# Mutating a nanobody against a PqqD family protein

The target was a PqqD family protein from Blastococcus sp. TF02A_35, and the binder was a nanobody. All structures and binding outcomes described here were computed, and none was measured.

Target sequence: MEKEVEKPEKAFDARVSAQGDTLLLVRRGEAYELDAVAGLIWRHCDGTKTVEDIATVIAAEYDVSLDDAKADARELVAQLARMGLVE

Starting nanobody: QVQLQESGGGLVQSGGSLRLSCAASRNIISLYAMGWYRQAPGNQRELVASIRFFGRTNYVDSVKGRFTISRDIAENTVYLQMNSLNPEDTAVYYCKGTLLKDSSTDDYWGKGTQVTVSS

Residues are numbered sequentially along each chain, not by an antibody scheme. In the starting design, CDR1 paired its backbone with target Glu33 and set Ile29 among hydrophobic side chains. From CDR2, Phe53 and Phe54 lay against the target's helices, while CDR3 reached target Asp21, Thr22, Asp35 and Ala36. The framework also took part, with binder Glu75 forming a salt bridge to target Arg82. This design was the first reference, the running best on which each variant was built and against which it was judged.

1. S103A removed the hydroxyl from a CDR3 serine that only grazed target Asp21. Predicted binding was about the same, and the mutation was not kept. Ala103 made a backbone hydrogen bond to that aspartate, while binder Ile73 lost its packing against target Leu76. The hydroxyl seemed to contribute little here.

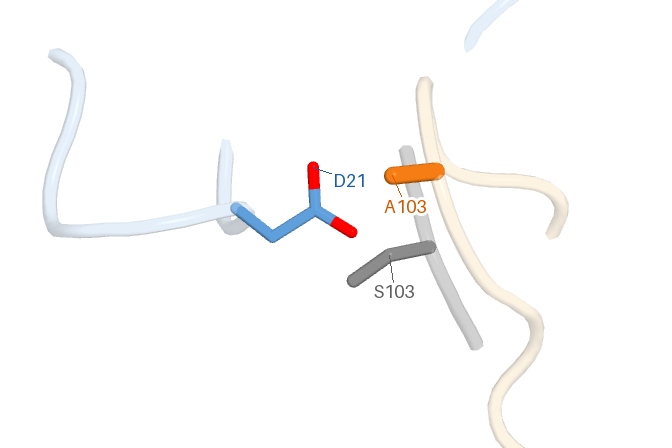
S103A is shown beside target Asp21, with the old side chain in gray, the new one in orange and the target in blue. Here and below, any dashes link polar atoms that lie close in one sampled model; the text counts only contacts that most of the models share.

2. L99K and S103W changed two CDR3 residues: Leu99, which rested against target Asp35, and Ser103, at the edge of target Asp21. The variant was a far poorer predicted binder. It could not be placed reliably on the target. Either the loss of leucine packing or the bulk of tryptophan might have been responsible.

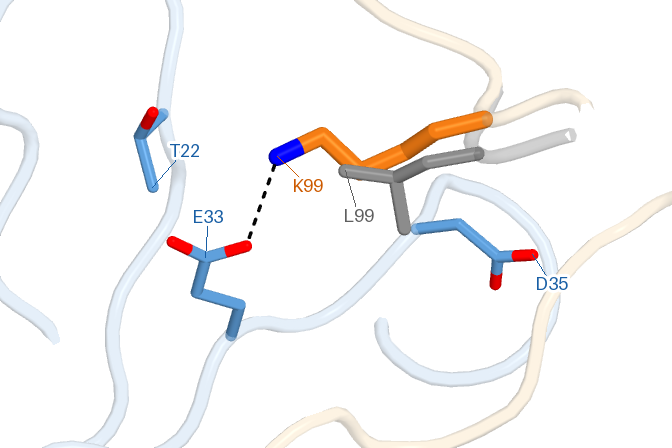
L99K is shown with target Thr22, Glu33 and Asp35.

3. N27H was combined with F54Y. In CDR1, Asn27 shared a backbone hydrogen bond with target Glu33. In CDR2, Phe54 sat among target Val37, Ile58, Tyr62, Val64, Asp68 and Ala69, with a backbone hydrogen bond to target Asp72. A far poorer predicted binder resulted. No dependable pose emerged, and this variant alone could not separate the two mutations.

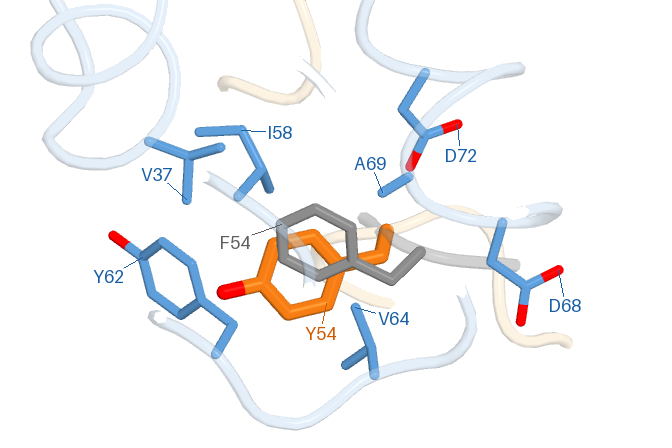
F54Y is overlaid on the earlier pose, among target residues including Val37, Ile58 and Tyr62.

4. F54Y alone added a hydroxyl to the ring lying in that largely hydrophobic pocket. This too was a far poorer predicted binder, with no reliable pose, so the tyrosine was enough to account for the preceding result. The pocket probably offered neither room for the hydroxyl nor a partner to repay the cost of removing it from water.

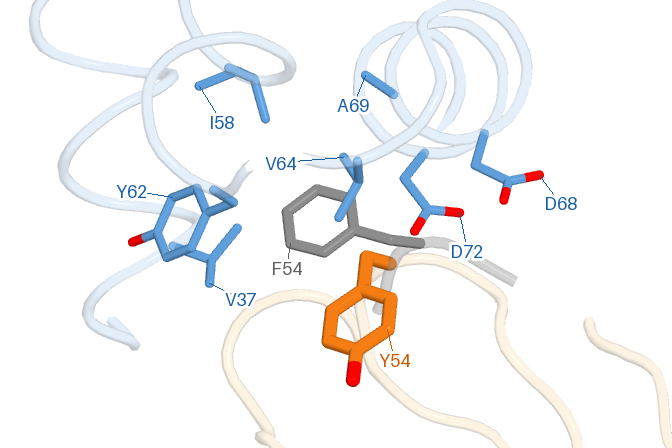
F54Y is laid onto the earlier pose near target Val37, Ile58, Val64 and Ala69.

5. I28V shortened a CDR1 residue that leaned on target Glu33, and F54L replaced the ring in the pocket around target Val37 and Ile58. Together they gave a poorer predicted binder, whose placement was uncertain. Leucine is hydrophobic but may have filled the pocket less fully than phenylalanine, although an effect of Val28 could not be excluded.

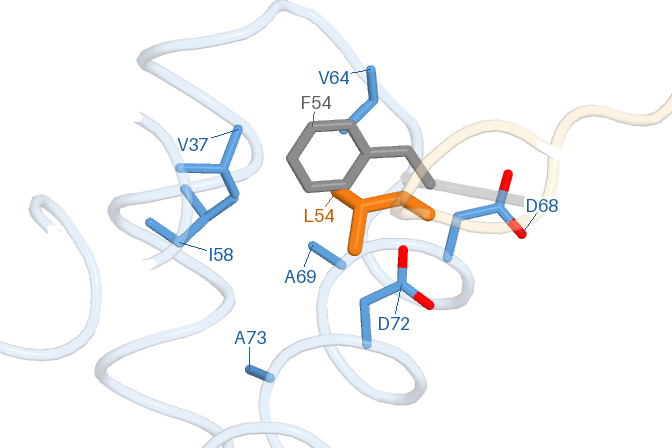
F54L is superimposed on the earlier pose, with target Val37, Ile58, Val64 and their neighbors.

6. S103N put an amide in place of the serine that brushed target Asp21. The variant was neither a better nor a poorer predicted binder, and the reference stood. Asn103 had no lasting target contact. Elsewhere, binder Tyr32 gained packing against target Val37 and binder Lys101 a salt bridge to target Asp21, without evident net benefit.

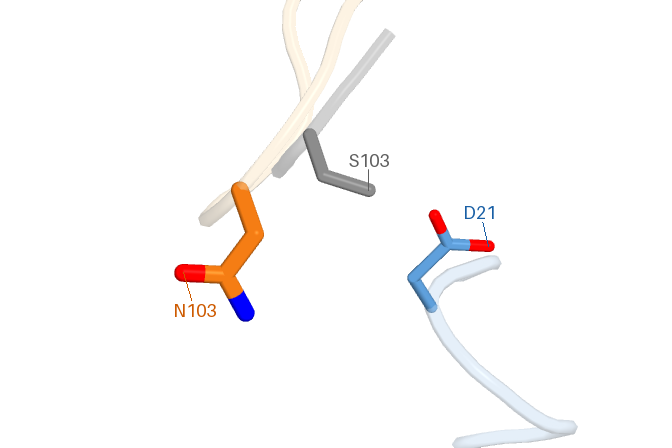
S103N is shown next to target Asp21.

7. R56L replaced a CDR2 arginine that had no persistent contact with the target. This was a better predicted binder and became the reference. Leu56 made no persistent contact either, though binder Tyr32 now packed against target Val37. That contact had also appeared in variant 6 without benefit, so the contacts did not explain the gain; an indirect effect on CDR2 was possible.

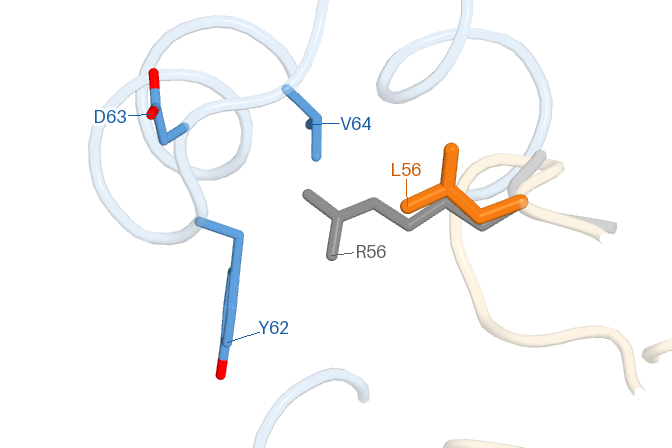
R56L is shown with target Tyr62, Asp63 and Val64.

8. L100E, made with R56L now in place, altered a CDR3 leucine that packed against target Ala36 and made backbone hydrogen bonds to target Asp35 and Ala36. The variant was a far poorer predicted binder and lacked a trustworthy pose. A likely cause was repulsion between the new carboxylate and target Asp35.

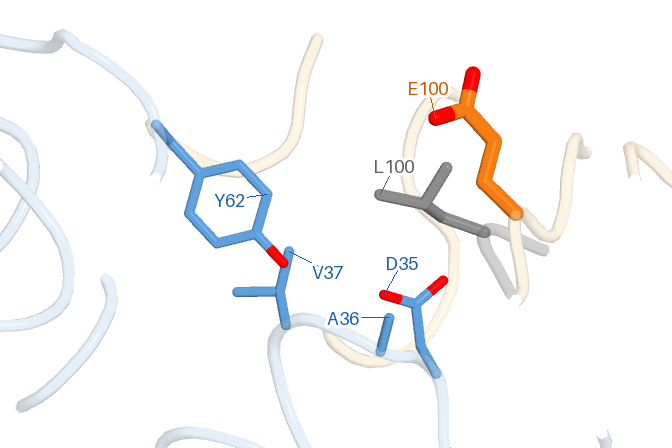
L100E is overlaid on the earlier pose beside target Asp35, Ala36, Val37 and Tyr62.

9. L100Q replaced the same leucine, beside target Asp35 and Ala36, with a neutral amide. It gave a comparable predicted binder and was not carried forward. Gln100 preserved the leucine's hydrogen bonds and packing, and binder Ala74 gained a backbone hydrogen bond to target Arg82. Because glutamine and glutamate are so alike in shape, the comparison pointed to charge as the problem in variant 8.

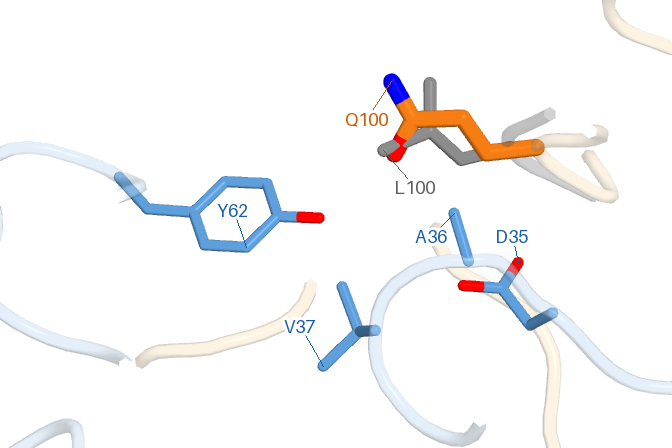
L100Q is shown with target Asp35, Ala36, Val37 and Tyr62.

10. T98A and S103N were paired in CDR3. Thr98 lightly touched target Asp35, and in this reference Ser103 hydrogen-bonded to target Asp21. The pair made a far poorer predicted binder with no settled pose. The earlier tolerance of S103N cast suspicion on T98A, perhaps through loop shape, but that tolerance had been seen in a different reference.

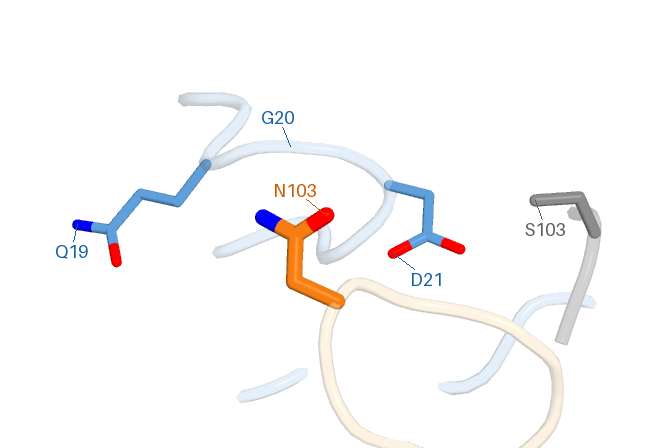
S103N is laid onto the earlier pose near target Gln19, Gly20 and Asp21.

11. R26K and I29L were both in CDR1. Arg26 skimmed target Tyr32, whereas Ile29 packed against target Tyr32, Leu34, Leu80 and Met83 and made backbone hydrogen bonds to target Glu33 and Gln79. Although both mutations were conservative, the variant was a far poorer predicted binder and could not be positioned with confidence. Leucine's different branching may have spoiled a close fit, but neither mutation was tested alone.

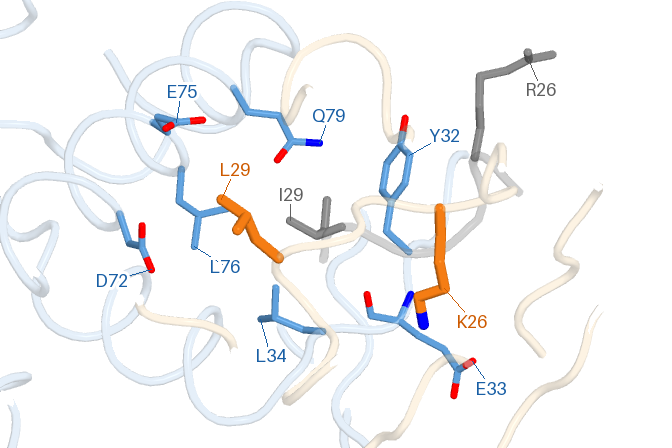
I29L and R26K are overlaid on the earlier pose, with target residues including Tyr32, Leu34 and Gln79.

12. I29Y put an aromatic ring where isoleucine nestled among target Tyr32, Leu34, Leu80 and Met83. The result was a far poorer predicted binder, again without a reliable pose. Tyrosine was probably too large for this site between strand and helix.

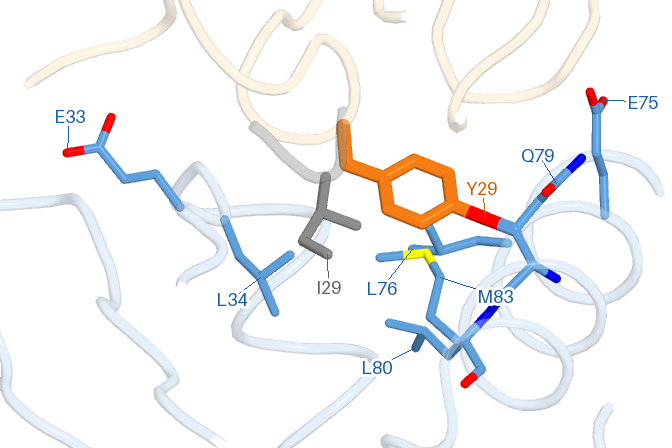
I29Y is shown among target residues including Leu34, Leu80 and Met83.

13. I28V and S30G trimmed the residues on either side of binder Ile29. Ile28 lay against target Glu33, and Ser30 made only glancing contact with target Asp35, Ala38 and Leu76. The variant was a far better predicted binder, and both mutations joined R56L in the reference. Val28 and Gly30 each made a backbone hydrogen bond to target Gln79. Ile29 gave up its own bond to that residue but gained backbone pairing with target Asp35 and packing against target Ala38, while binder Arg26 came near the like-charged target Arg82. Smaller neighbors and glycine's backbone freedom plausibly let the loop seat more closely, though neither mutation could be credited alone.

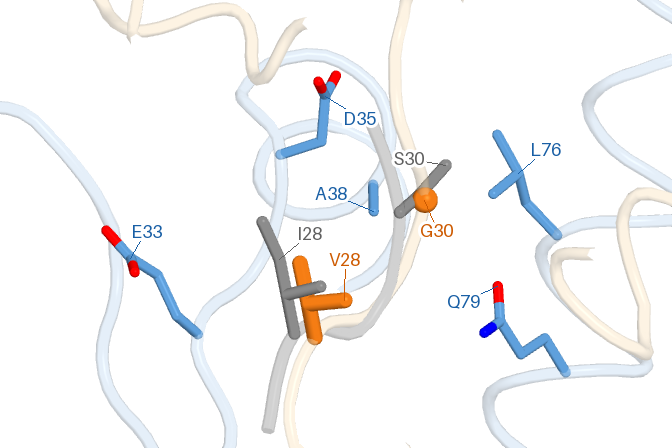
S30G and I28V are shown with target Glu33, Asp35, Ala38, Leu76 and Gln79.

14. I29H replaced an isoleucine now surrounded by target Tyr32, Leu34, Ala38, Gln79, Leu80, Met83 and Leu85. Histidine gave a far poorer predicted binder, for which no secure pose was found. Its polar ring was presumably ill suited to these mostly nonpolar surroundings.

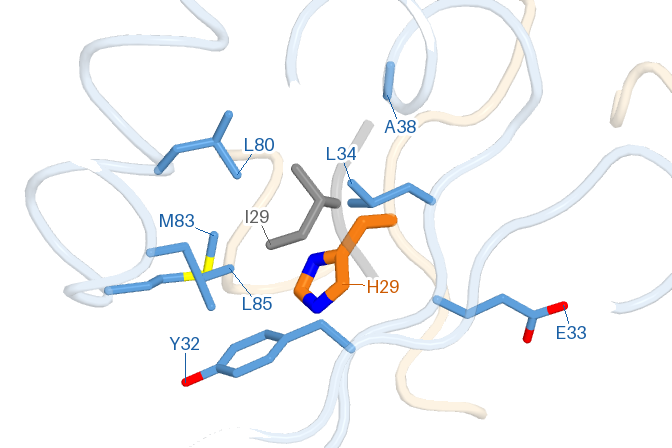
I29H is shown with target Tyr32, Leu34, Met83, Leu85 and nearby residues.

15. L100W enlarged the CDR3 leucine, which in this reference packed against target Tyr62 as well as Ala36. The variant was a poorer predicted binder. Trp100 kept the backbone hydrogen bonds and the packing against target Ala36, but not the Tyr62 contact. Along the loop, binder Asp102 lost a backbone hydrogen bond to target Asp21 as Ser104 gained one, and binder Asp106 approached the like-charged target Glu33. The bulky ring may have pushed CDR3 into a less favorable arrangement.

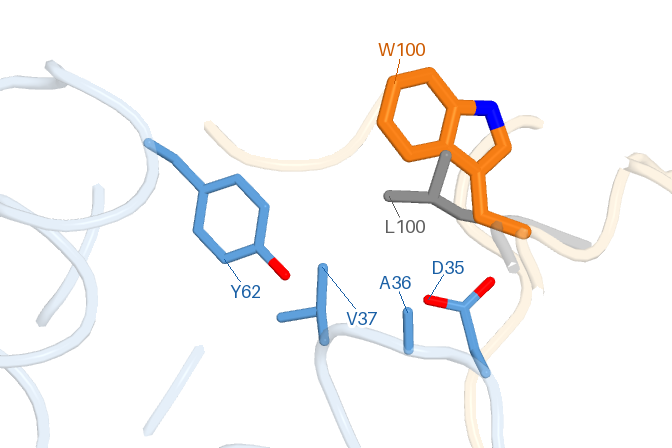
L100W is shown beside target Asp35, Ala36, Val37 and Tyr62.

16. I29V shortened the isoleucine in the pocket around target Leu34 and Leu80, and L99P replaced a leucine lying against target Glu33 and Asp35. This combination was a far poorer predicted binder, with no dependable placement. Valine might have underfilled the pocket, or proline might have distorted CDR3; the effects could not be separated.

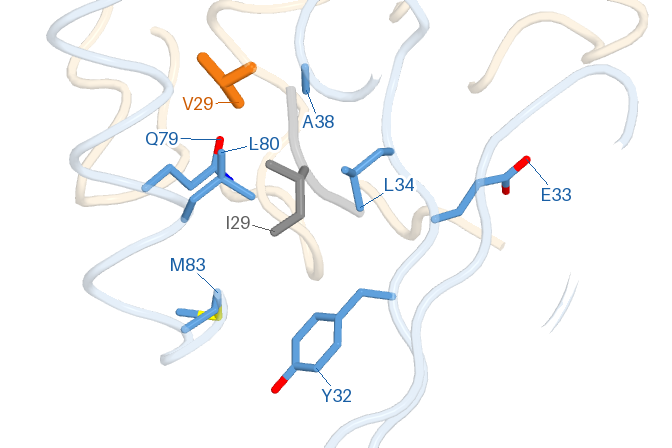
I29V is superimposed on the earlier pose, near target Tyr32, Leu34, Leu80 and Met83.

17. F54Y was made in the current reference, where Phe54 contacted target Val37, Ile58, Tyr62, Val64, Asp68, Ala69 and Asp72. Once more it produced a far poorer predicted binder. This time a pose was obtained, in which Tyr54 packed only against target Asp72 and binder Val28 lost its hydrogen bond to target Gln79. This supported the inference that the pocket could not accommodate the hydroxyl.

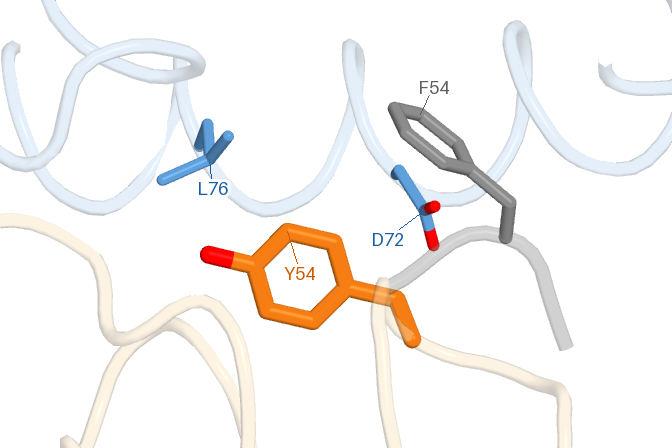
F54Y is shown with target Asp72 and Leu76, with the old binder laid onto the new pose.

18. I29W substituted tryptophan for the isoleucine held between the target's Tyr32 and Leu34 on one side and Leu80 and Met83 on the other. It yielded a far poorer predicted binder whose pose was unresolved. As with tyrosine, the side chain probably exceeded the available space.

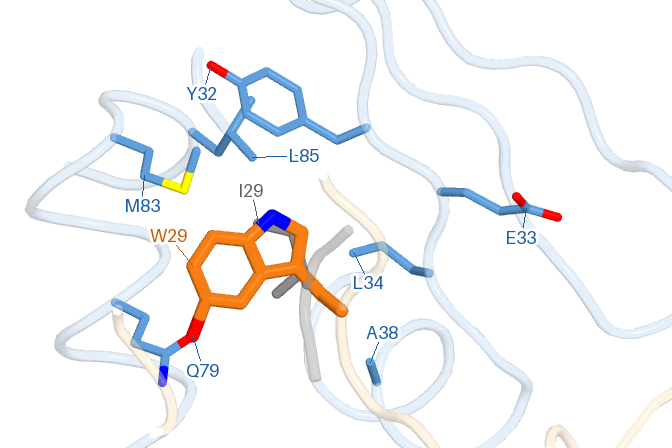
I29W is shown among target residues including Tyr32, Leu34 and Met83.

19. L31I moved the branch point of a CDR1 side chain that scarcely reached target Asp35. The variant was a poorer predicted binder. Ile31 touched that aspartate just as lightly, and binder Asn76 gained a hydrogen bond to target Gln79, but binder Asp102 and Ser103 lost backbone hydrogen bonds to target Asp21. The cost may therefore have been indirect, arising from a shift in CDR3.

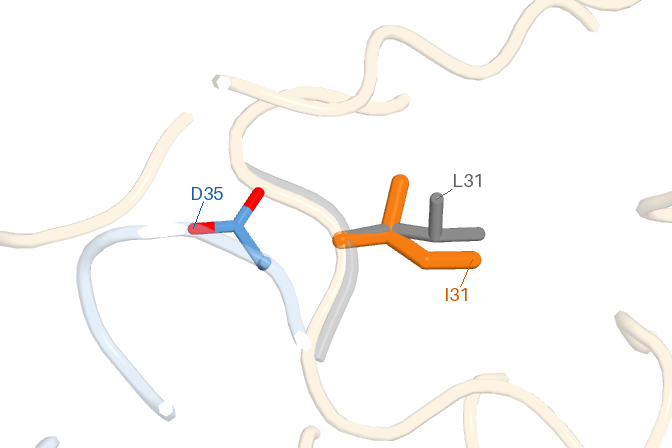
L31I is shown next to target Asp35.

The best design overall was variant 13, which carried I28V, S30G and R56L and was a far better predicted binder than the starting nanobody. Its interface was modelled with confidence.

Final nanobody: QVQLQESGGGLVQSGGSLRLSCAASRNVIGLYAMGWYRQAPGNQRELVASIRFFGLTNYVDSVKGRFTISRDIAENTVYLQMNSLNPEDTAVYYCKGTLLKDSSTDDYWGKGTQVTVSS

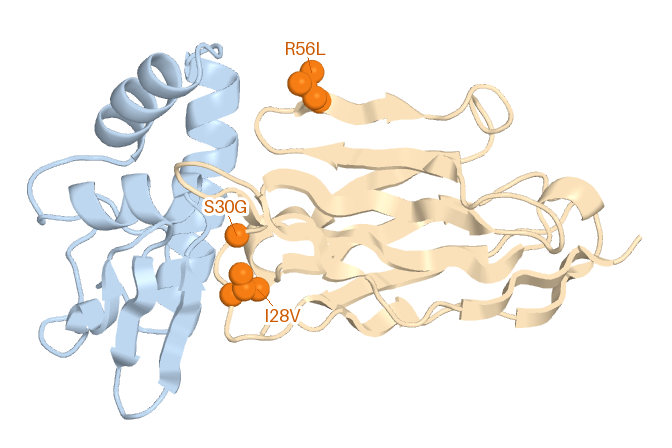
The final complex is shown with the target in pale blue, the binder in pale orange and the side chains that differ from the start as orange spheres.

For this target, the predictions favored a binder with two closely fitted hydrophobic anchors: isoleucine at position 29, against target Tyr32, Leu34, Leu80 and Met83, and phenylalanine at 54, against target Val37, Ile58, Tyr62 and Val64. They also favored the small pair Val28 and Gly30, with CDR1 hydrogen-bonded through its backbone to target Glu33, Asp35 and Gln79. Leucine was preferred to arginine at binder position 56, for reasons the contacts left unclear.

Binder position 100, which bonded through the backbone to target Asp35 and Ala36, suited a neutral side chain of moderate size, either leucine or glutamine. The CDR3 contacts with target Asp21 and the framework salt bridge to target Arg82 completed the interface. The predictions argued against aromatic rings at binder position 29, tyrosine at 54, glutamate or tryptophan at 100, and isoleucine at 31. Smaller changes to the anchors, and mutations of binder Thr98 and Leu99, were also disfavored, but were only ever tested alongside another mutation.